Biochemist: How does a binder grip a site where leucine, alanine and valine lie among polar and charged side chains? The target is a DRTGG domain-containing protein from an Armatimonadota bacterium, possibly just one domain of it.

Target: MRWSDLVAALDATEAVSAPDFEFENCAAADLLSDILGTDKEDFVILTGQASPQAIRTAIAVGALGMVVVRGKHLPAETIALAENHGVPLAVTRLRMFETCVTAGEHLWTSPSIKS

Starting 65-residue minibinder: PSPPERALAAIRRGRAAGDVSRRALAEALAIVRDPELDRLIDGILSVPDPERMFRRAERFVESLQ

Structural biologist: It must cover nonpolar surface without stranding polar groups. Every structure here is a model, and every effect on binding is computed from such models, not measured.

Biochemist: Take the binder replacements proline 3 to lysine, valine 32 to leucine, leucine 37 to asparagine and serine 63 to threonine. Only Ser63 has a steady contact, against target Arg56.

Structural biologist: Predicted binding is stronger, making this the working design. Asn37 hydrogen-bonds to target Gln53, while Thr63 hydrogen-bonds to target Arg56 and packs against it and Ile59. Those bonds may outweigh a lost salt bridge to target Glu41, though no replacement is isolated.

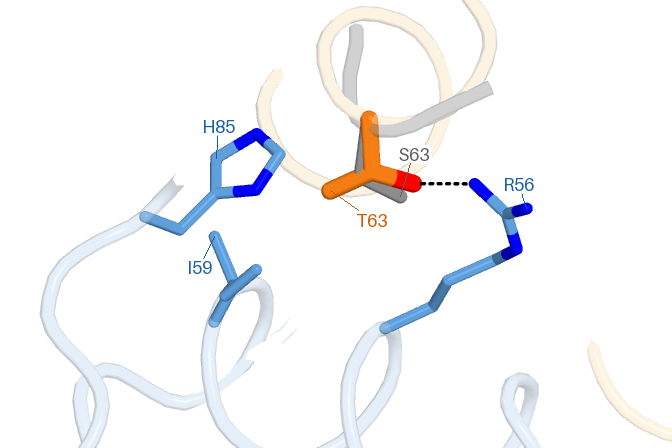
Serine 63 to threonine near target Arg56, Ile59 and His85, with the old side chain gray, the new orange and the target blue. The close-ups each come from a single predicted structure, whose polar contacts are dashed; the text goes by what most predictions agree on, which may be fewer bonds.

Biochemist: What about glutamate 36 to alanine, asparagine 37 to glycine, arginine 56 to tyrosine and phenylalanine 60 to leucine? Glu36 and Asn37 bond to target Gln53. Binder Arg56 bonds to the backbone of target Leu36 and Thr38 and touches Ala60 and Val61; Phe60 meets target Arg56.

Structural biologist: The calculation disfavors this candidate. Tyr56 covers target Leu36, Ala60 and Val61, and Leu60 still meets target Arg56, but positions 36 and 37 release Gln53, a possible cause.

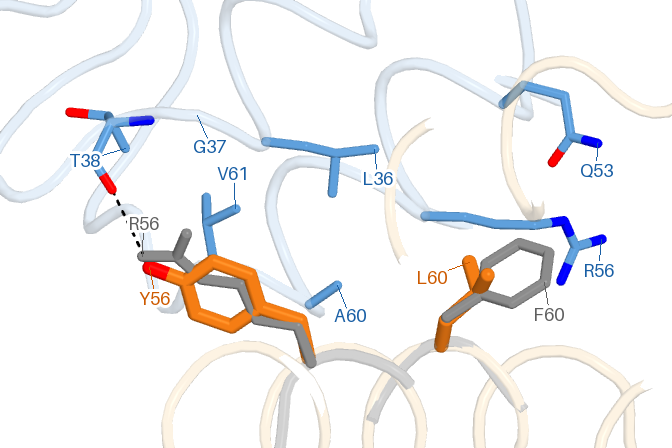
Arginine 56 to tyrosine and phenylalanine 60 to leucine near target Leu36, Arg56 and Ala60.

Biochemist: Consider glycine 43 to histidine, isoleucine 44 to leucine, arginine 56 to phenylalanine and threonine 63 to tyrosine. In helix 3, Gly43 grazes target Ser33 and Leu36, and Ile44 rests on Leu36; the others hold the target's Thr38 region and Arg56.

Structural biologist: Predicted binding is far weaker. No reliable pose emerges, so the cause cannot be located.

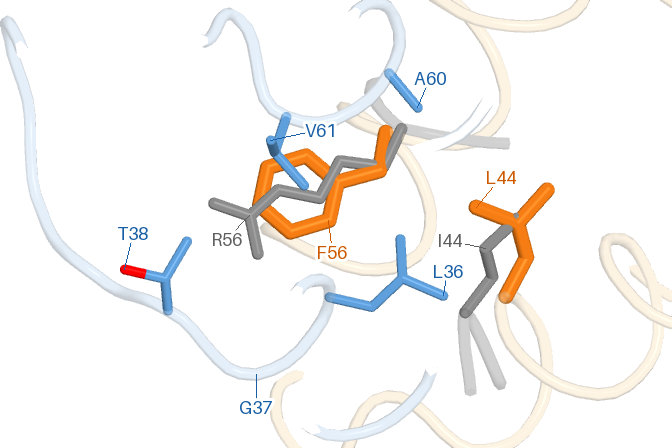
Arginine 56 to phenylalanine and isoleucine 44 to leucine near target Leu36, Ala60 and Val61.

Biochemist: And glycine 43 to histidine alone, beside target Ser33 and Leu36?

Structural biologist: It is predicted to impair binding severely, again without a trustworthy pose. Glycine's lack of a side chain probably lets helix 3 approach closely.

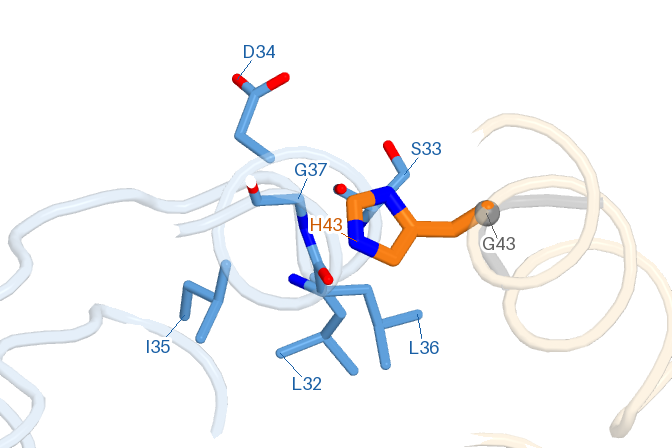
Glycine 43 to histidine, laid onto the earlier design's pose, near target Ser33 and Leu36.

Biochemist: What about proline 35 to aspartate, at a loop position with no steady target contact?

Structural biologist: Predicted binding is essentially unchanged, and the working design stays. Asp35 also makes no lasting contact, which probably explains the indifference.

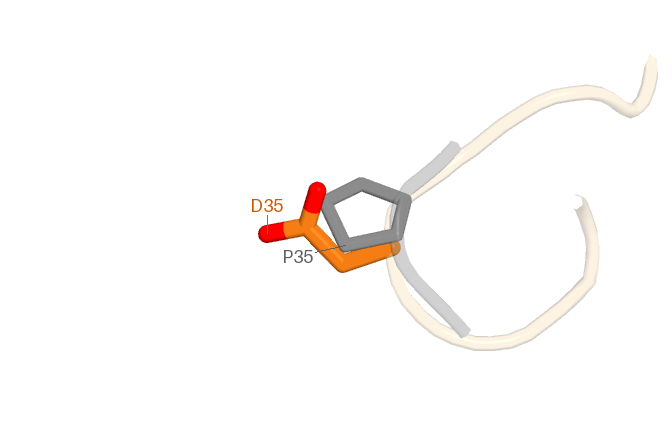
Proline 35 to aspartate, with no target residue close enough to draw.

Biochemist: Take glutamate 36 to histidine, glycine 43 to alanine, threonine 63 to serine and leucine 64 to isoleucine. Glu36 meets target Gln53, Gly43 skims Ser33 and Leu36, and the other two contact target Arg56.

Structural biologist: This is strongly disfavored by the calculation. His36 keeps the backbone bond and Ala43 presses on target Ser33 and Leu36, but Ser63 loses the bonds to target Arg56, which Ile64 only brushes. Crowding and a loosened grip could both contribute.

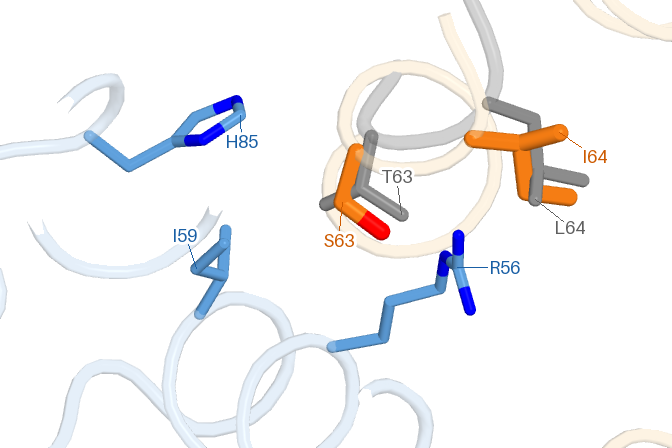
Threonine 63 to serine and leucine 64 to isoleucine near target Arg56 and Ile59.

Biochemist: How about lysine 3 to proline, away from the interface, with glycine 43 to tyrosine, by target Ser33 and Leu36?

Structural biologist: Predicted binding is much weaker. Tyr43 reaches target Leu36, but binder Asn37, Leu40 and Ile44 all lose contacts, suggesting that the ring displaces helix 3.

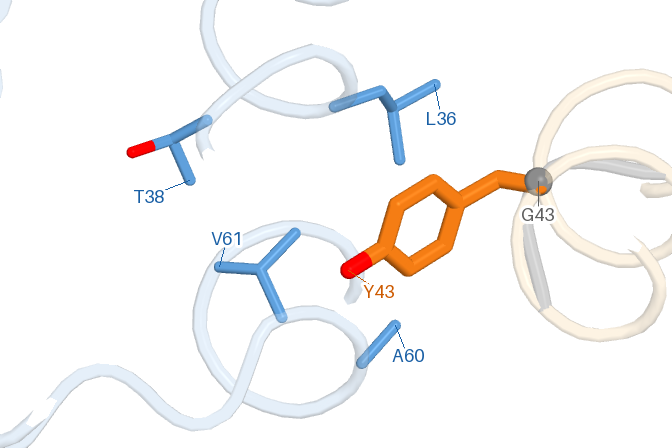
Glycine 43 to tyrosine near target Leu36 and Thr38, with the old binder laid onto the new pose.

Biochemist: Consider threonine 63 to methionine. This helix 4 threonine bonds to target Arg56 and touches Ile59.

Structural biologist: The replacement is predicted to impair binding. Met63 reaches target His85, yet the bonds to target Arg56 vanish and helix 3 sheds some contacts. Extra reach apparently cannot make up for that.

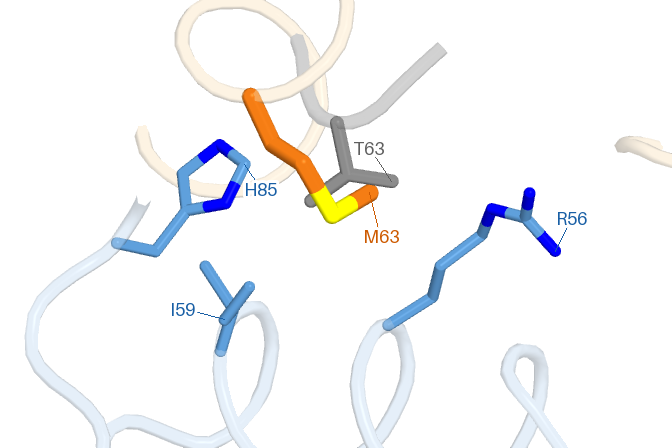
Threonine 63 to methionine near target Arg56, Ile59 and His85.

Biochemist: What of arginine 52 to asparagine and arginine 59 to isoleucine? Arg52 lies against target Asp39; Arg59 touches target Ala60 and bonds to its backbone.

Structural biologist: The calculation disfavors the pair. Asn52 loses contact, and Ile59 packs against target Ile59 and Ala60 without the bond. Arginine's long, polar side chain may matter at either position.

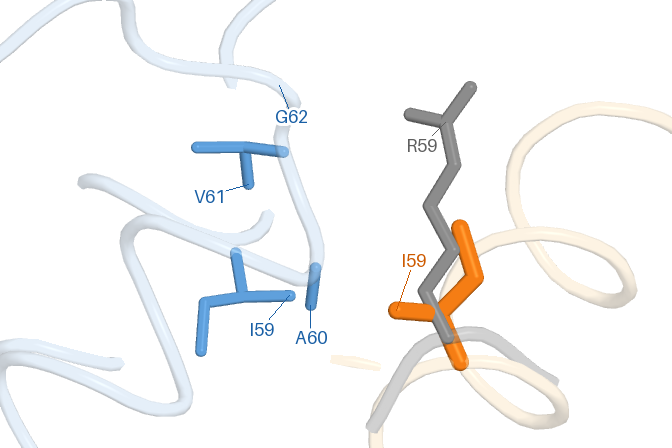
Arginine 59 to isoleucine near target Ile59 and Ala60.

Biochemist: Take glutamate 36 to proline and asparagine 37 to aspartate, where both old residues bond to target Gln53.

Structural biologist: Predicted binding is far weaker. Pro36 loses contact and Asp37 hardly reaches Gln53. Proline lacks a backbone NH and aspartate lacks asparagine's donor group, so either could disrupt the bonding.

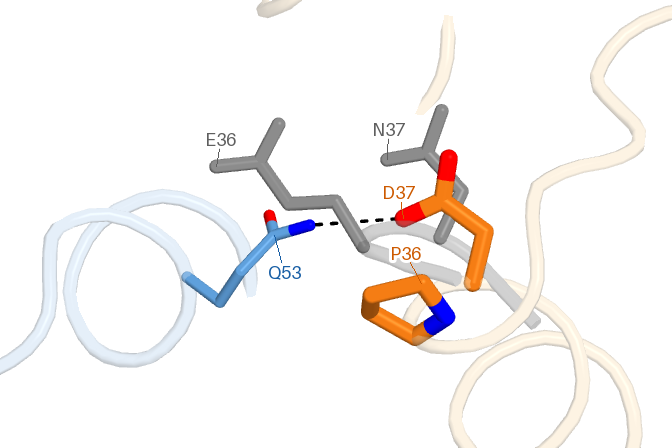
Asparagine 37 to aspartate and glutamate 36 to proline near target Gln53.

Biochemist: And isoleucine 44 to threonine, where the binder packs against target Leu36?

Structural biologist: It is predicted to impair binding greatly. Thr44 only grazes Leu36. It keeps isoleucine's branching but is shorter and polar, probably a poor match for that hydrocarbon surface.

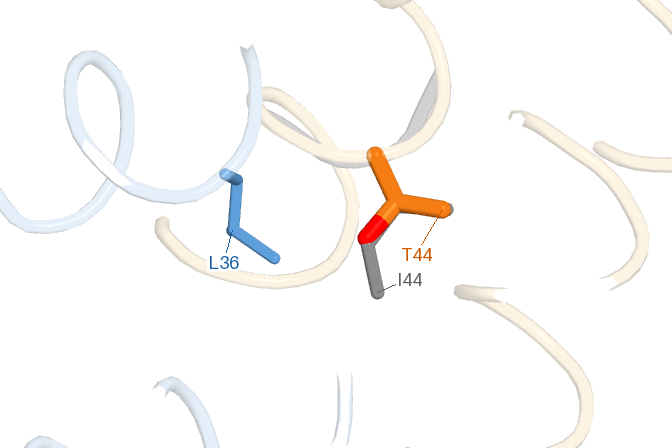
Isoleucine 44 to threonine near target Leu36.

Biochemist: Consider arginine 56 to aspartate and arginine 59 to lysine. Both arginines bond to target backbone and touch target Ala60.

Structural biologist: Predicted binding is weaker. Both new residues touch Ala60 without those bonds, and Asp56 misses target Val61. A short carboxylate likely suits this nonpolar patch poorly, although lysine may share responsibility.

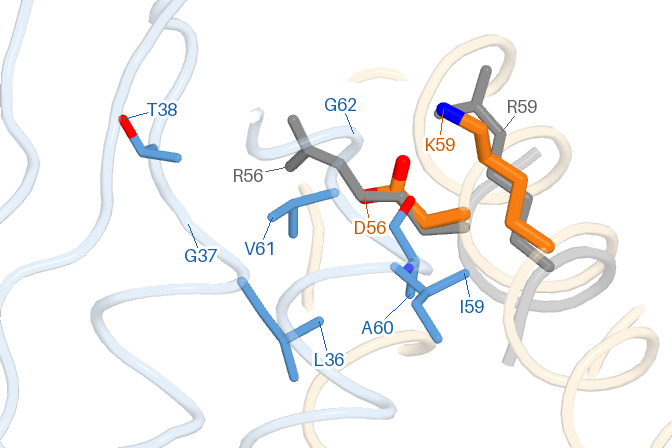
Arginine 56 to aspartate and arginine 59 to lysine near target Thr38, Ala60 and Val61.

Biochemist: What about glutamate 36 to tryptophan? This loop residue's backbone bonds to target Gln53.

Structural biologist: The calculation strongly disfavors it. Trp36 keeps that bond, so the contacts do not explain the result.

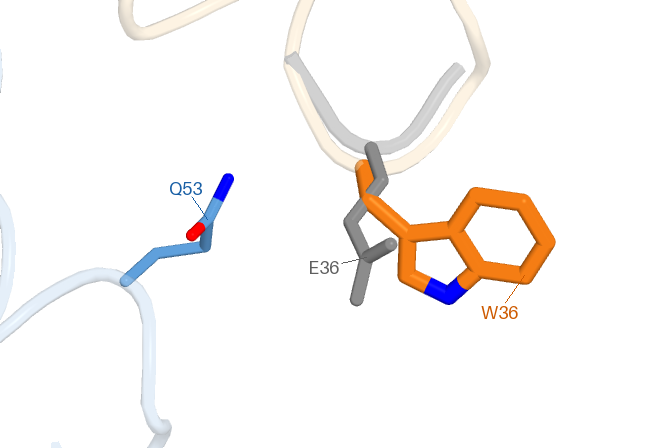
Glutamate 36 to tryptophan near target Gln53.

Biochemist: Take leucine 40 to phenylalanine, isoleucine 44 to serine, arginine 59 to tyrosine and phenylalanine 60 to isoleucine. Leu40 touches target Leu32, Leu36 and Gln53; the others meet target Leu36, Ala60 and Arg56, respectively.

Structural biologist: Predicted binding is much weaker, with no dependable pose. Ser44 is a suspect, given the threonine result, but nothing isolates it.

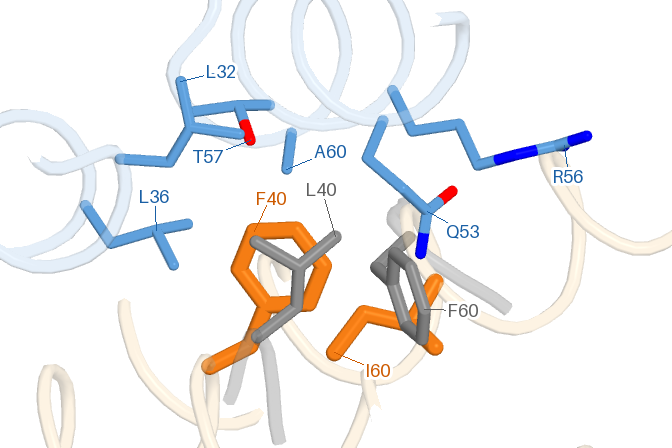
Leucine 40 to phenylalanine and phenylalanine 60 to isoleucine, laid onto the earlier design's pose, near target Leu32, Gln53 and Arg56.

Biochemist: And arginine 56 to tyrosine alone? The arginine bonds to the backbone of target Leu36 and Thr38 and touches Ala60 and Val61.

Structural biologist: This is predicted to improve binding and becomes the working design. Tyr56 packs against target Leu36, Ala60 and Val61, while binder Arg52 now bonds to the backbone of target Thr38. A ring probably covers this nonpolar patch better, and the earlier setback with Tyr56 likely arose from the accompanying replacements.

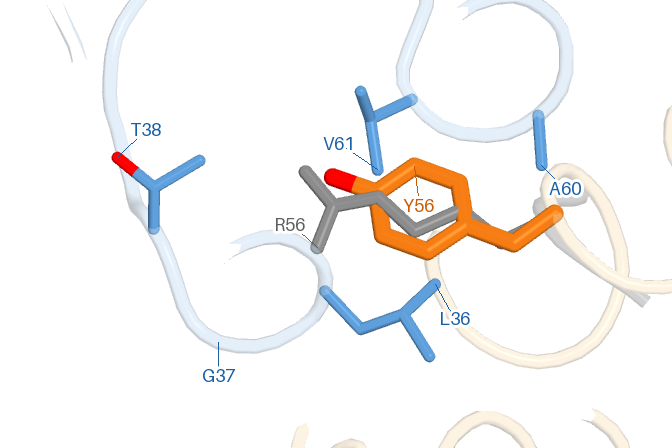
Arginine 56 to tyrosine near target Leu36, Ala60 and Val61.

Biochemist: Consider glycine 14 to tyrosine and leucine 40 to valine. Gly14, in helix 1, has no steady target contact; Leu40 now rests on target Gln53.

Structural biologist: The calculation favors the pair, and both join the working design. Val40 still meets Gln53 and Tyr14 makes no steady contact, so the contacts leave the gain unexplained.

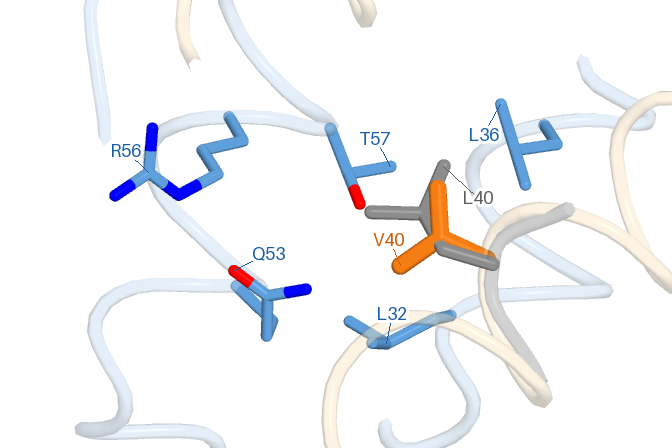
Leucine 40 to valine near target Leu32, Leu36 and Gln53.

Biochemist: What about valine 40 to isoleucine, against target Gln53?

Structural biologist: Predicted binding is about the same, so valine stays. Ile40 also reaches target Leu32, suggesting room for an extra carbon but little reward.

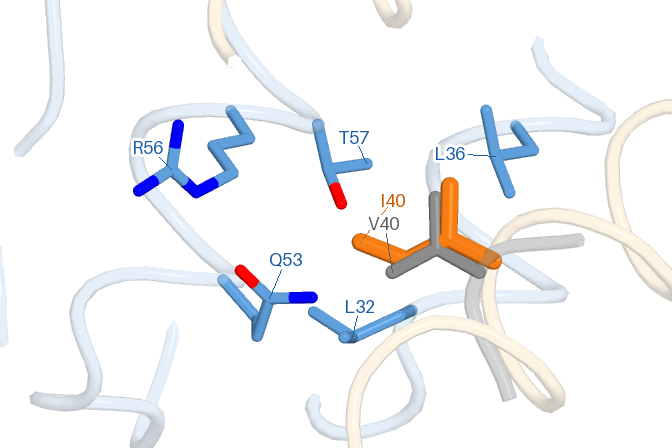
Valine 40 to isoleucine near target Leu32 and Gln53.

Biochemist: Take aspartate 34 to asparagine, glycine 43 to glutamine, isoleucine 44 to leucine and tyrosine 56 to phenylalanine. Asp34 has no steady contact; the others all meet target Leu36, Gly43 only lightly.

Structural biologist: The candidate is predicted to impair binding severely. Leu44 and Phe56 preserve the packing, while Gln43 presses against target Ser33. Crowding there is plausible, since every candidate without Gly43 fares much worse.

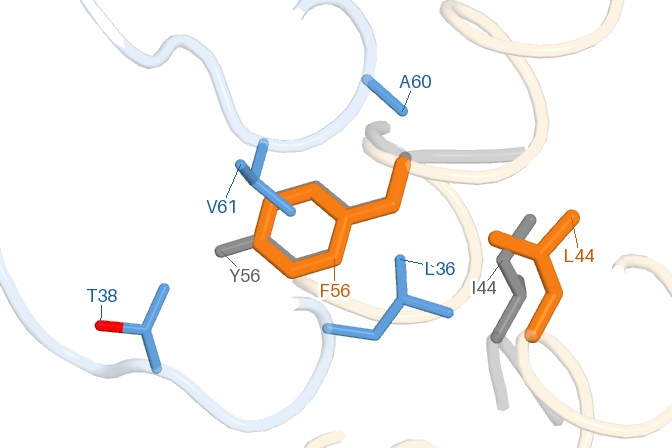
Tyrosine 56 to phenylalanine and isoleucine 44 to leucine near target Leu36, Ala60 and Val61.

Biochemist: Which design is best overall?

Structural biologist: The one carrying Lys3, Tyr14, Leu32, Asn37, Val40, Tyr56 and Thr63. Its modelled interface is confident, and predicted binding is far stronger than at the start.

Final sequence: PSKPERALAAIRRYRAAGDVSRRALAEALAILRDPENDRVIDGILSVPDPERMFRYAERFVETLQ

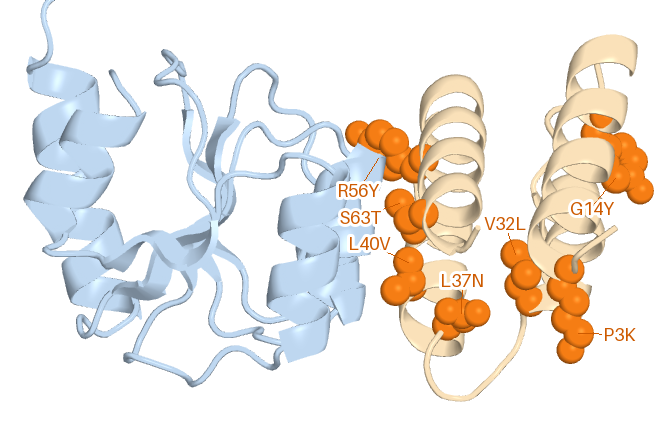
The final complex, with the target pale blue, the binder pale orange and side chains differing from the start as orange spheres.

Biochemist: What does this target want from a binder?

Structural biologist: The predictions favor nonpolar cover edged with hydrogen bonds. On the binder, that means Tyr56 over target Leu36, Ala60 and Val61, Ile44 against target Leu36, and glycine at 43. Target Gln53 is served by binder Glu36, Asn37 and valine or isoleucine at 40. Target Arg56 takes bonds from binder Thr63 and packing from Phe60 and Leu64, while binder Arg52 and Arg59 bond to target backbone.

The predictions disfavor a side chain at binder position 43, a small polar residue at 44, tryptophan at 36 and methionine at 63. Losing the bonds to target Gln53 or shortening the flanking arginines also looks costly, though that evidence comes from candidates with several changes.